Edits to a nanobody modelled against a pentapeptide repeat protein

The target was a pentapeptide repeat protein from Chlorogloeopsis fritschii.

Target sequence: MIEGILEGCNMEGASLRNAGLGDSTIGDTNLRNANLEGCSGEISMINVELTGAVGFRPSIVFAGYRKLTLPDGRFIADWQTEEI

Starting nanobody, numbered sequentially along the chain: QVQLVESGGGLVQAGGSLRLSCAASGRNWDFYAMGWFRQAPGKEREIVGAIDPVGRRTYYADSVRGRVTISRDYAQNTVYLQMNSLKPEDTAVYYCAARRGGYRSLESLASNYEYWGQGTQVTVSS

Here is the predicted structure of the unmutated complex.
């Protein structure tokens, strides 16, 4: 499987409905109000903003996370300090 | 200036323990997987283990599994290799290395690593 990195993007309001994320890493990316319904994959998120996003499921970030802002606006420093 | 600097090597008796450190500086290392490699005289450089960018997943070579642990301190940009139950065959120069990527590439060839330290010698006597 090919490893991908999405870095430094503004994807506010973007639709990722049913997207296959594979084994990607998303970092420094704005996903405010994005639609993540039906996404597949187990990815990492580092410094990602999800406030207002819909369809986010904790399983999406089973590979791990740091500096993650959840859809409800809570900030999580990393996977070790708080499970989601 | 981008640098990876290993420290903590030395002489230790068989059965002993040693912790190596890799200080990383000069760039944002958040998206980098970090690996430890070693090279004994007359042998090819081989992976010892690796840790993914978020620190959740690790890989360890079969020859060291159960005896080593890799960890990261993000505040200090430092990666550690804790080695226990050391054997004479662990004698080698140990290198810290970095590559961009996620967990599926942790068992990766040395050629996939972009940045390298200068190495620290570990010698295990019987």

All structures and outcomes were computed, with a predicted interface rather than a laboratory measurement deciding each comparison.

Trial 1. Asparagine was put in place of the binder's Arg56, a CDR2 residue that lay against target Trp79. Swapped into the starting design, the edit impaired predicted binding and was dropped. Asn56 still reached Trp79, and also touched target Ala63 and hydrogen-bonded to its backbone. The small amide may have covered the indole ring less well than arginine's long, flat-ended side chain.

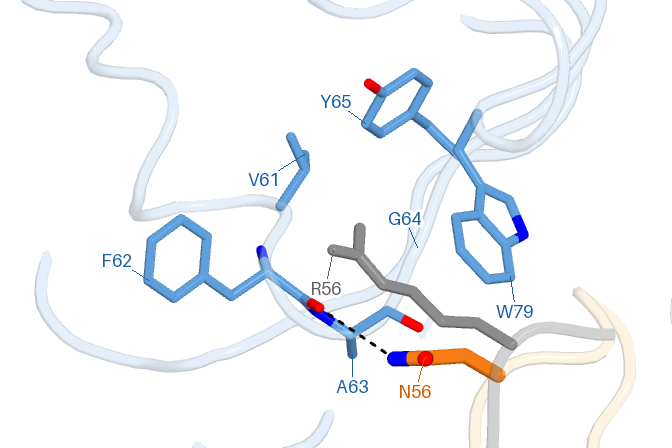
Asparagine in place of Arg56 near target Ala63 and Trp79, with the old side chain gray, the new one orange and target residues blue. Throughout, dashed lines are the polar contacts of just the one model drawn; the text follows the consensus of the predictions, so the two can differ.

Trial 2. Leucine was tried in place of Val54, in CDR2. The valine nestled against target Ile46, Gly64, Tyr65 and Arg66, and its backbone hydrogen-bonded to Trp79. Following this edit, the modelled complex was much less stable, and valine stayed. No reliable binding arrangement emerged, suggesting that the site could not accept a longer, differently branched side chain.

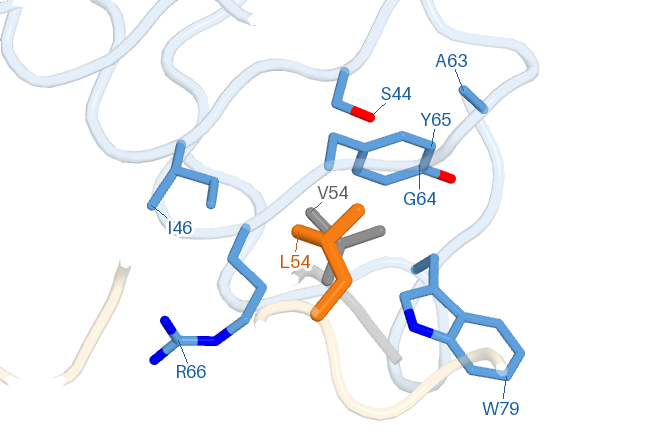
Leucine in place of Val54, with target Ile46, Gly64, Tyr65, Arg66 and Trp79.

Trial 3. The variant assessed carried valine in place of Ala110, a CDR3 residue without persistent target contact. Its predicted binding was on par with that of the working design, which was retained. Val110 likewise stayed clear of the target, probably explaining the indifference. A hydrogen bond from binder Ser105 to target Glu3 disappeared at no evident cost.

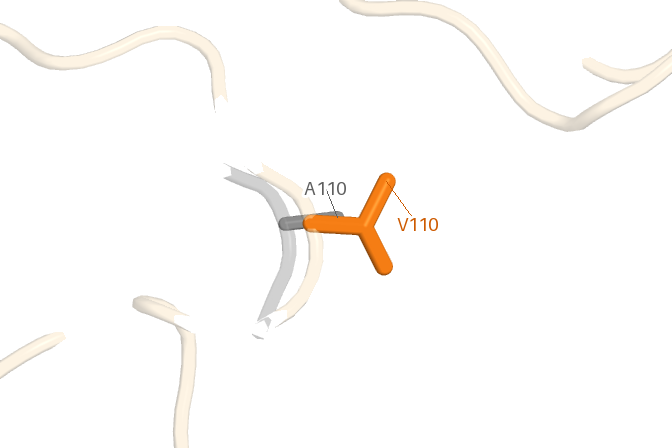
Valine in place of Ala110, with no target residue near enough to be drawn.

Trial 4. Two CDR2 edits were combined: histidine in place of Arg56, which rested on target Trp79, and glutamine in place of Arg57, which hydrogen-bonded to the backbone of target Phe62. The binder was predicted to underperform the working design, and neither edit was kept. Its placement was uncertain. Both replacements shortened the loop's reach and reduced its positive charge, but their effects could not be separated.

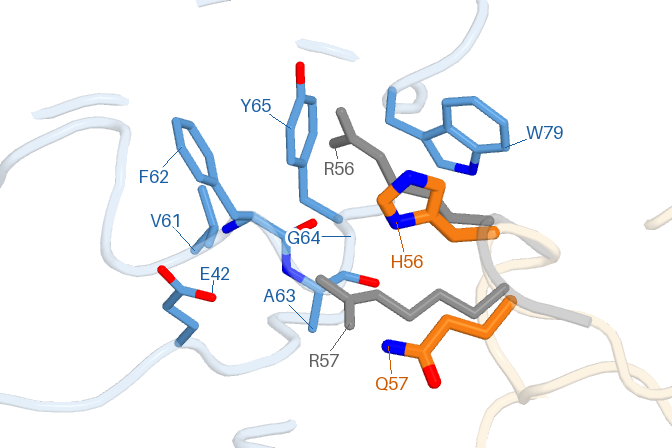
Histidine in place of Arg56 and glutamine in place of Arg57, near target Phe62, Ala63 and Trp79.

Trial 5. Leucine in place of Phe31, in CDR1, was paired with aspartate in place of Asn112, in CDR3. The phenylalanine touched target Glu7, Gly27, Asp28 and Ile46, while the asparagine had no regular partner. Together, the edits boosted predicted binding, and both entered the working design. Leu31 kept Glu7, Gly27 and Ile46, left Asp28 and reached Ile5 and Thr25; Asp112 remained out of contact. Binder Asn28 now met target Glu7, and binder Tyr32 met Ile5. Meanwhile, binder Arg100 lost its salt bridge to Glu7, and binder Gly102 and Ser105 lost hydrogen bonds to Glu3. The smaller leucine may have seated CDR1 more snugly, although neither edit was tested alone.

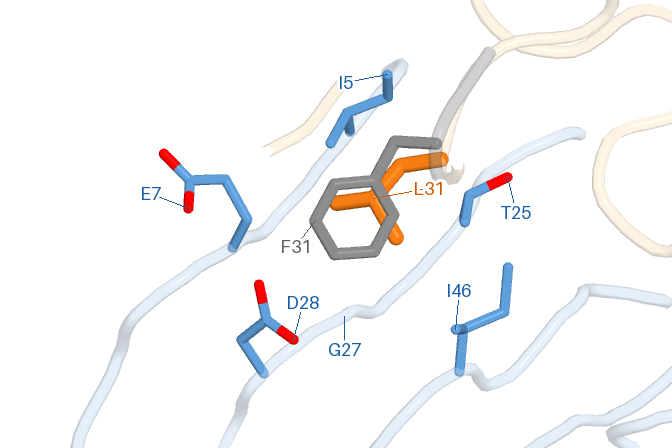
Leucine in place of Phe31, with target Ile5, Glu7, Thr25, Gly27, Asp28 and Ile46.

Trial 6. Proline was put in place of Arg56, which by now hydrogen-bonded to the backbone of target Phe62 as well as lying on Trp79. Following the edit, the complex was computed to be far less stable, so arginine remained. The binder found no dependable position. Proline cannot donate a hydrogen bond and restricts the backbone, either of which could have unsettled CDR2.

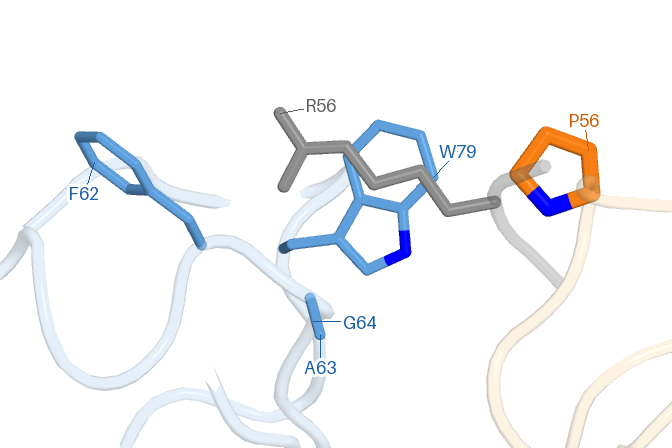
Proline in place of Arg56, near target Phe62 and Trp79.

Trial 7. This variant had threonine in place of Arg100, a CDR3 residue resting against target Ile5. Its predicted binding was weaker than that of the working design, and it was set aside. Thr100 still touched Ile5, so the contacts did not explain the decline. Losing a positive charge near the target's acidic Glu3 and Glu7 was one possible cause.

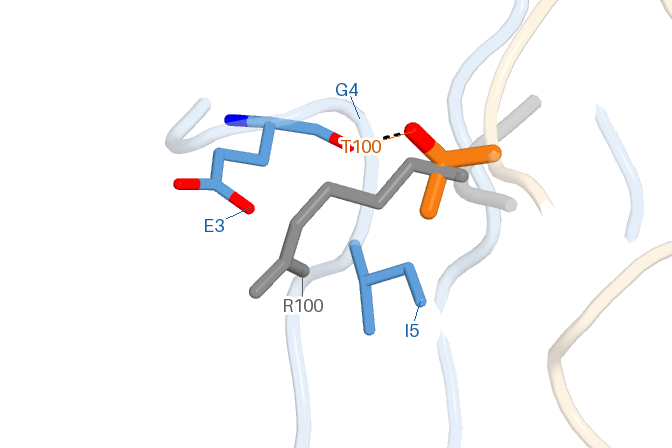
Threonine in place of Arg100, with target Glu3, Gly4 and Ile5.

Trial 8. Threonine in place of Gly55, in CDR2, accompanied tryptophan in place of Arg104, in CDR3. The glycine only grazed target Trp79, and the arginine leaned on target Asp23. In the prediction, the binder fell far short of the working design, and both edits were discarded. No convincing complex formed. Threonine may have strained the CDR2 turn, or tryptophan may have suited the acidic surface poorly.

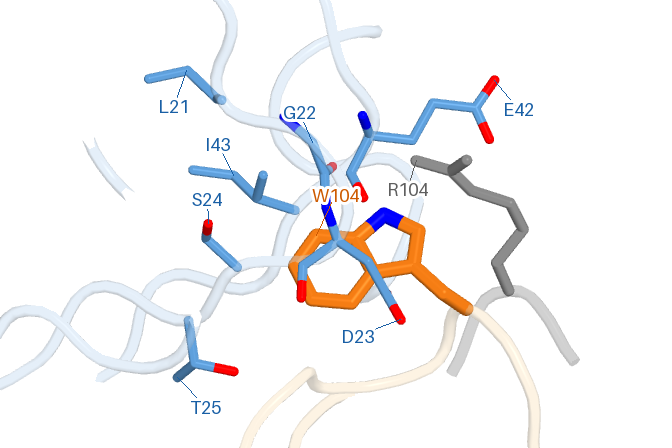
Tryptophan in place of Arg104 near target Asp23 and Glu42, with the variant laid onto the earlier design's pose.

Trial 9. Leucine was put in place of Arg100 and asparagine in place of Arg104, CDR3 residues that touched target Ile5 and Asp23, respectively. Introduced into the working design, the pair impaired predicted binding and was not retained. Leu100 kept Ile5, but Asn104 scarcely reached Asp23. Binder Leu31 also parted from target Thr25, and binder Tyr32 from Ile5. As in trial 7, removing positive charge opposite an acidic surface was a plausible cause, though neither edit could be singled out.

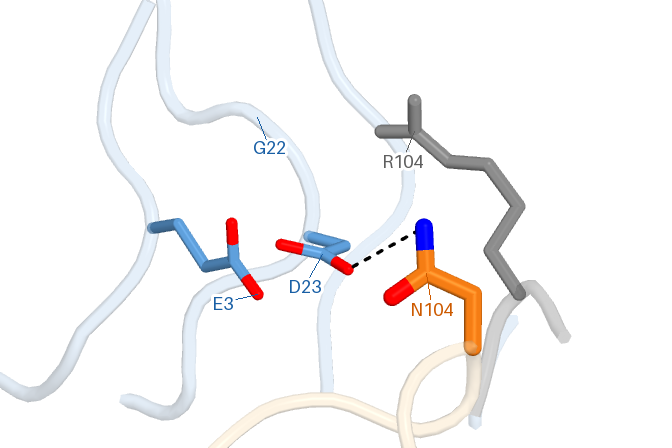
Asparagine in place of Arg104, with target Glu3, Gly22 and Asp23.

Trial 10. Phenylalanine was tried in place of Pro53, a CDR2 residue in marginal contact with target Thr25 and Ile46. With this edit, the modelled complex was much less stable, and proline stayed. The binder could not be placed with confidence. The ring may have been too large for the gap, or the loop may have needed proline's rigidity.

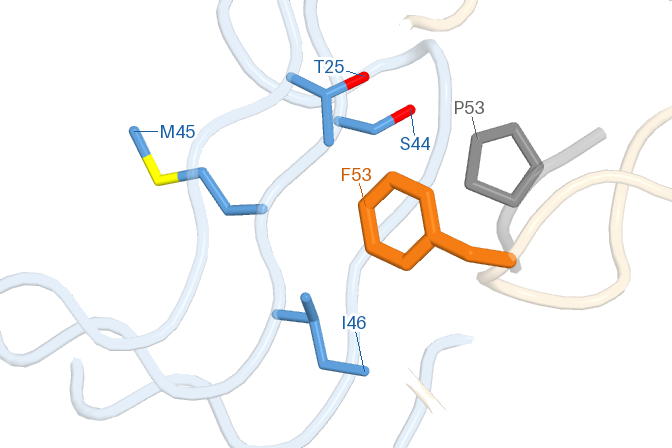
Phenylalanine in place of Pro53, with target Thr25, Ser44, Met45 and Ile46.

Trial 11. The variant examined carried isoleucine in place of Arg56, the partner of target Trp79 and the Phe62 backbone. Its predicted binding was far weaker than that of the working design, which stood unchanged. Ile56 touched Trp79 but lacked the hydrogen bond, and binder Val54 no longer packed against Trp79. Together with the earlier replacements, this suggested that the position needed both length and a hydrogen-bond donor.

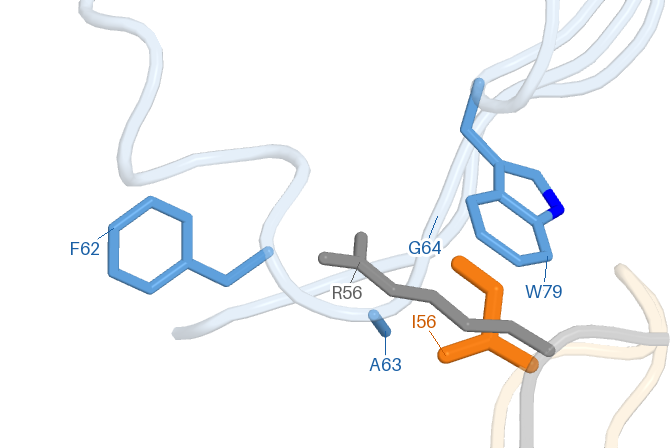
Isoleucine in place of Arg56, near target Phe62 and Trp79.

Trial 12. Asparagine was assessed in place of Tyr103, a CDR3 residue lying against target Ser24 and Ala63. The binder was predicted to outperform the working design, and the edit was carried forward. Asn103 hydrogen-bonded to target Asp23, Thr25, Ser44 and the backbone of Ser24, while its own backbone also bonded to Asp23. It packed against Ile43 and Ala63 as well. A compact amide, able to both donate and accept hydrogen bonds, apparently fitted this polar patch better than an aromatic ring.

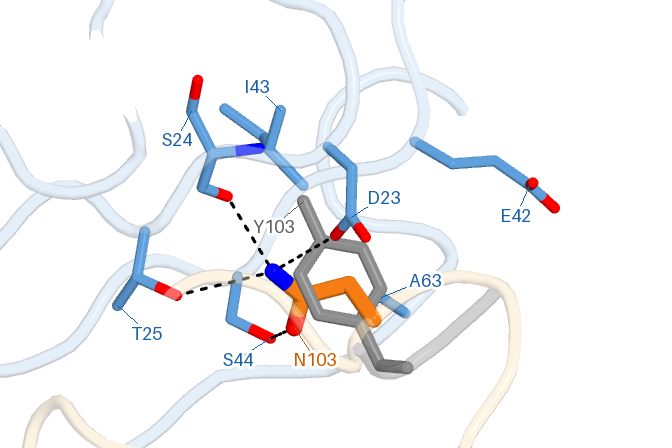
Asparagine in place of Tyr103, with target Asp23, Ser24, Thr25, Ile43, Ser44 and Ala63.

Trial 13. Glutamate in place of Asn28, in CDR1, was combined with asparagine in place of Gly102, in CDR3. Asn28 touched target Glu7, and the Gly102 backbone hydrogen-bonded to target Asp23. Swapped into the working design, the edits severely impaired predicted binding and were dropped. Glu28 brought a negative charge close to Glu7. Asn102 touched Asp23 without the backbone bond, and binder Asn103 lost hydrogen bonds to Asp23, Ser24 and Thr25. Repulsion and a disturbed CDR3 could each have contributed.

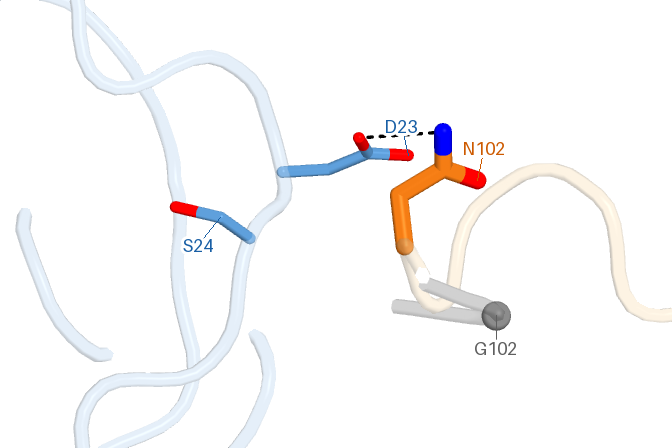
Asparagine in place of Gly102, with target Asp23 and Ser24.

Trial 14. Valine was put in place of Arg27, a CDR1 residue salt-bridged to target Glu7, and alanine in place of Gly102, the backbone partner of target Asp23. Following these edits, the predicted complex was far less stable, and neither was kept. Val27 had no lasting contact, and Ala102 merely brushed target Gly4, Asp23 and Thr25. Binder Asn28 gained a hydrogen bond to target Asp28, but binder Leu31 left Thr25 and binder Asn103 lost its bonds to Asp23. Even a methyl group at position 102 may have displaced CDR3, although the missing salt bridge could also have been responsible.

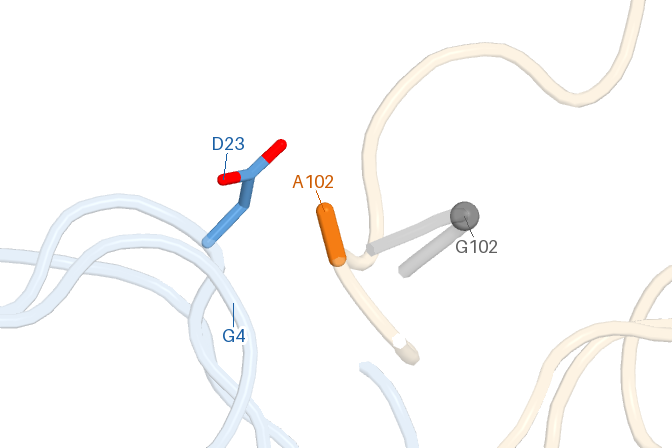
Alanine in place of Gly102 near target Gly4 and Asp23, with the old binder laid onto the new pose.

Trial 15. This variant carried tryptophan in place of Val54 and proline in place of Gly102. The valine sat among target Ile46, Gly64, Tyr65, Arg66 and Trp79, and the two residues' backbones bonded to Trp79 and Asp23, respectively. Predicted binding was much weaker than that of the working design, so the variant was abandoned. No trustworthy arrangement was found. Tryptophan probably overfilled a site that had not accepted leucine, and proline lacked glycine's flexibility and backbone amide hydrogen; either might have sufficed.

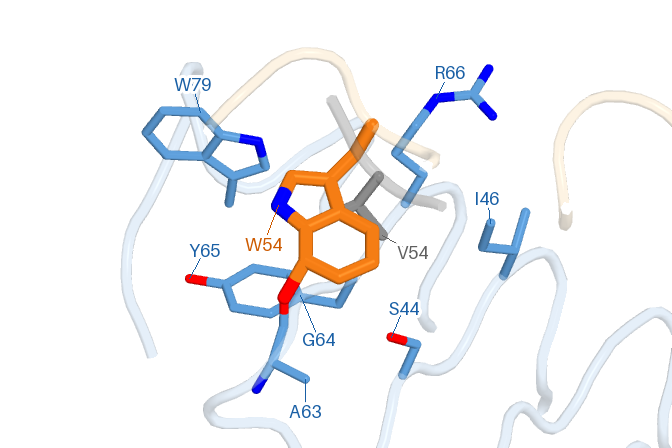
Tryptophan in place of Val54, with target Ile46, Gly64, Tyr65, Arg66 and Trp79.

Trial 16. Tyrosine was assessed in place of Asp52, a CDR2 residue that only skimmed target Ala63. The binder was predicted to underperform the working design by a wide margin, and aspartate remained. Tyr52 pressed on Ala63, binder Arg56 gained contact with Ala63 and Gly64, and binder Asn28 hydrogen-bonded to target Glu7. However, the binder's hydrogen bonds from Gly102 to Asp23, and from Asn103 to Asp23 and Thr25, were lost. The ring appeared to add packing at the expense of CDR3's polar contacts.

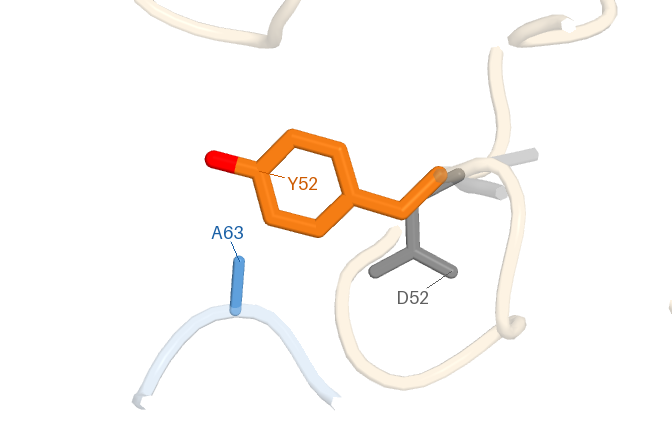
Tyrosine in place of Asp52, beside target Ala63.

Trial 17. Aspartate in place of Leu31 was paired with alanine in place of Val54. The leucine covered target Ile5, Glu7, Thr25, Gly27 and Ile46, and the valine occupied its site between target Ile46 and Trp79. In the working design, these edits sharply impaired predicted binding, and both were discarded. Asp31 kept Ile5 and Thr25 but placed like charge beside Glu7. Ala54 retained only Gly64 and the backbone bond to Trp79. Neither reached Ile46, so lost hydrophobic packing and repulsion were both likely contributors.

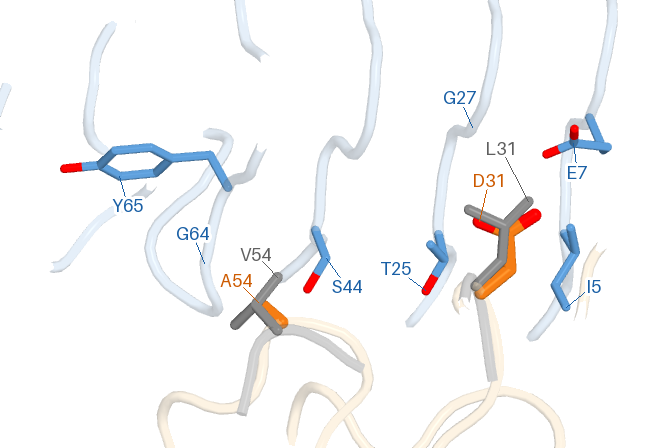
Aspartate in place of Leu31 and alanine in place of Val54, with target Ile5, Glu7, Thr25, Gly64 and Tyr65.

Trial 18. Tryptophan was put in place of Gly101, a CDR3 residue in slight contact with target Asp23. Following the edit, the modelled complex was much less stable, and glycine stayed. Trp101 made only glancing contacts with target Gly4, Ile5, Asp23, Thr25 and Ser44. Binder Asn28 gained a hydrogen bond to Glu7, but the same Gly102 and Asn103 bonds vanished as in trial 16. The indole probably pushed the loop out of position.

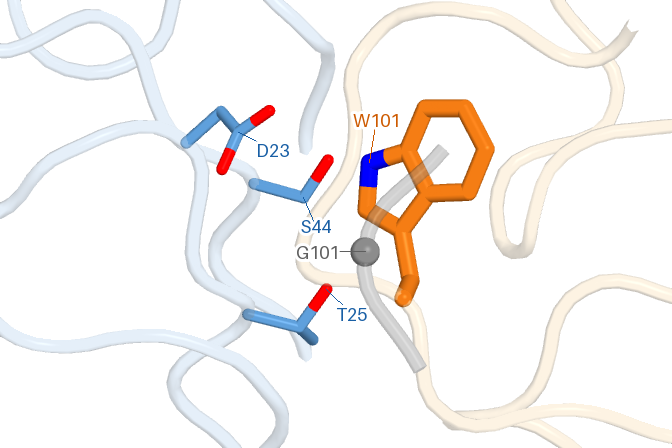
Tryptophan in place of Gly101, with target Asp23, Thr25 and Ser44.

The best design overall came from trial 12, with leucine in place of Phe31, asparagine in place of Tyr103 and aspartate in place of Asn112. It was predicted to bind far better than the starting design, with moderate confidence in the modelled interface.

Final sequence: QVQLVESGGGLVQAGGSLRLSCAASGRNWDLYAMGWFRQAPGKEREIVGAIDPVGRRTYYADSVRGRVTISRDYAQNTVYLQMNSLKPEDTAVYYCAARRGGNRSLESLASDYEYWGQGTQVTVSS

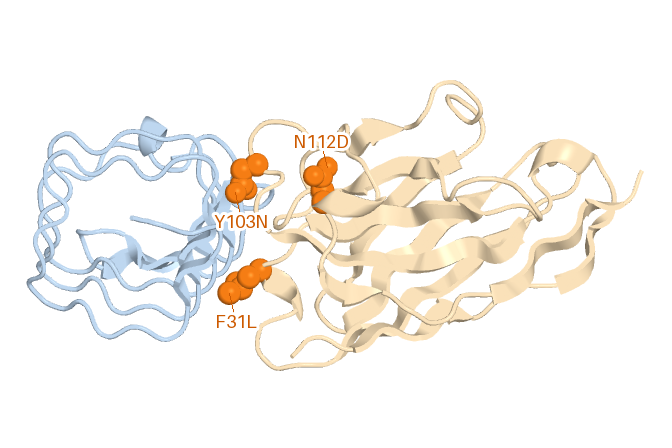
The whole final complex, with the target pale blue, the binder pale orange and side chains differing from the start as orange spheres.

Against this target, the predictions favored a binder with a small polar amide at position 103, hydrogen-bonding to target Asp23, Ser24, Thr25 and Ser44, preceded by glycines at 101 and 102. They favored modest hydrophobic side chains around target Ile46: valine at 54 and, on the evidence of paired edits, leucine at 31. Arginine was preferred at 56, reaching target Trp79 and the Phe62 backbone, and at 100, beside Ile5. Binder Arg27, Arg104 and Asp30 formed salt bridges with target Glu7, Glu42 and Arg66, respectively, though none was tested alone. The predictions argued against bulky rings at binder positions 52, 53 and 101, and against a larger residue at 54. Less directly, they also argued against acidic residues facing target Glu7 and against any side chain at 102.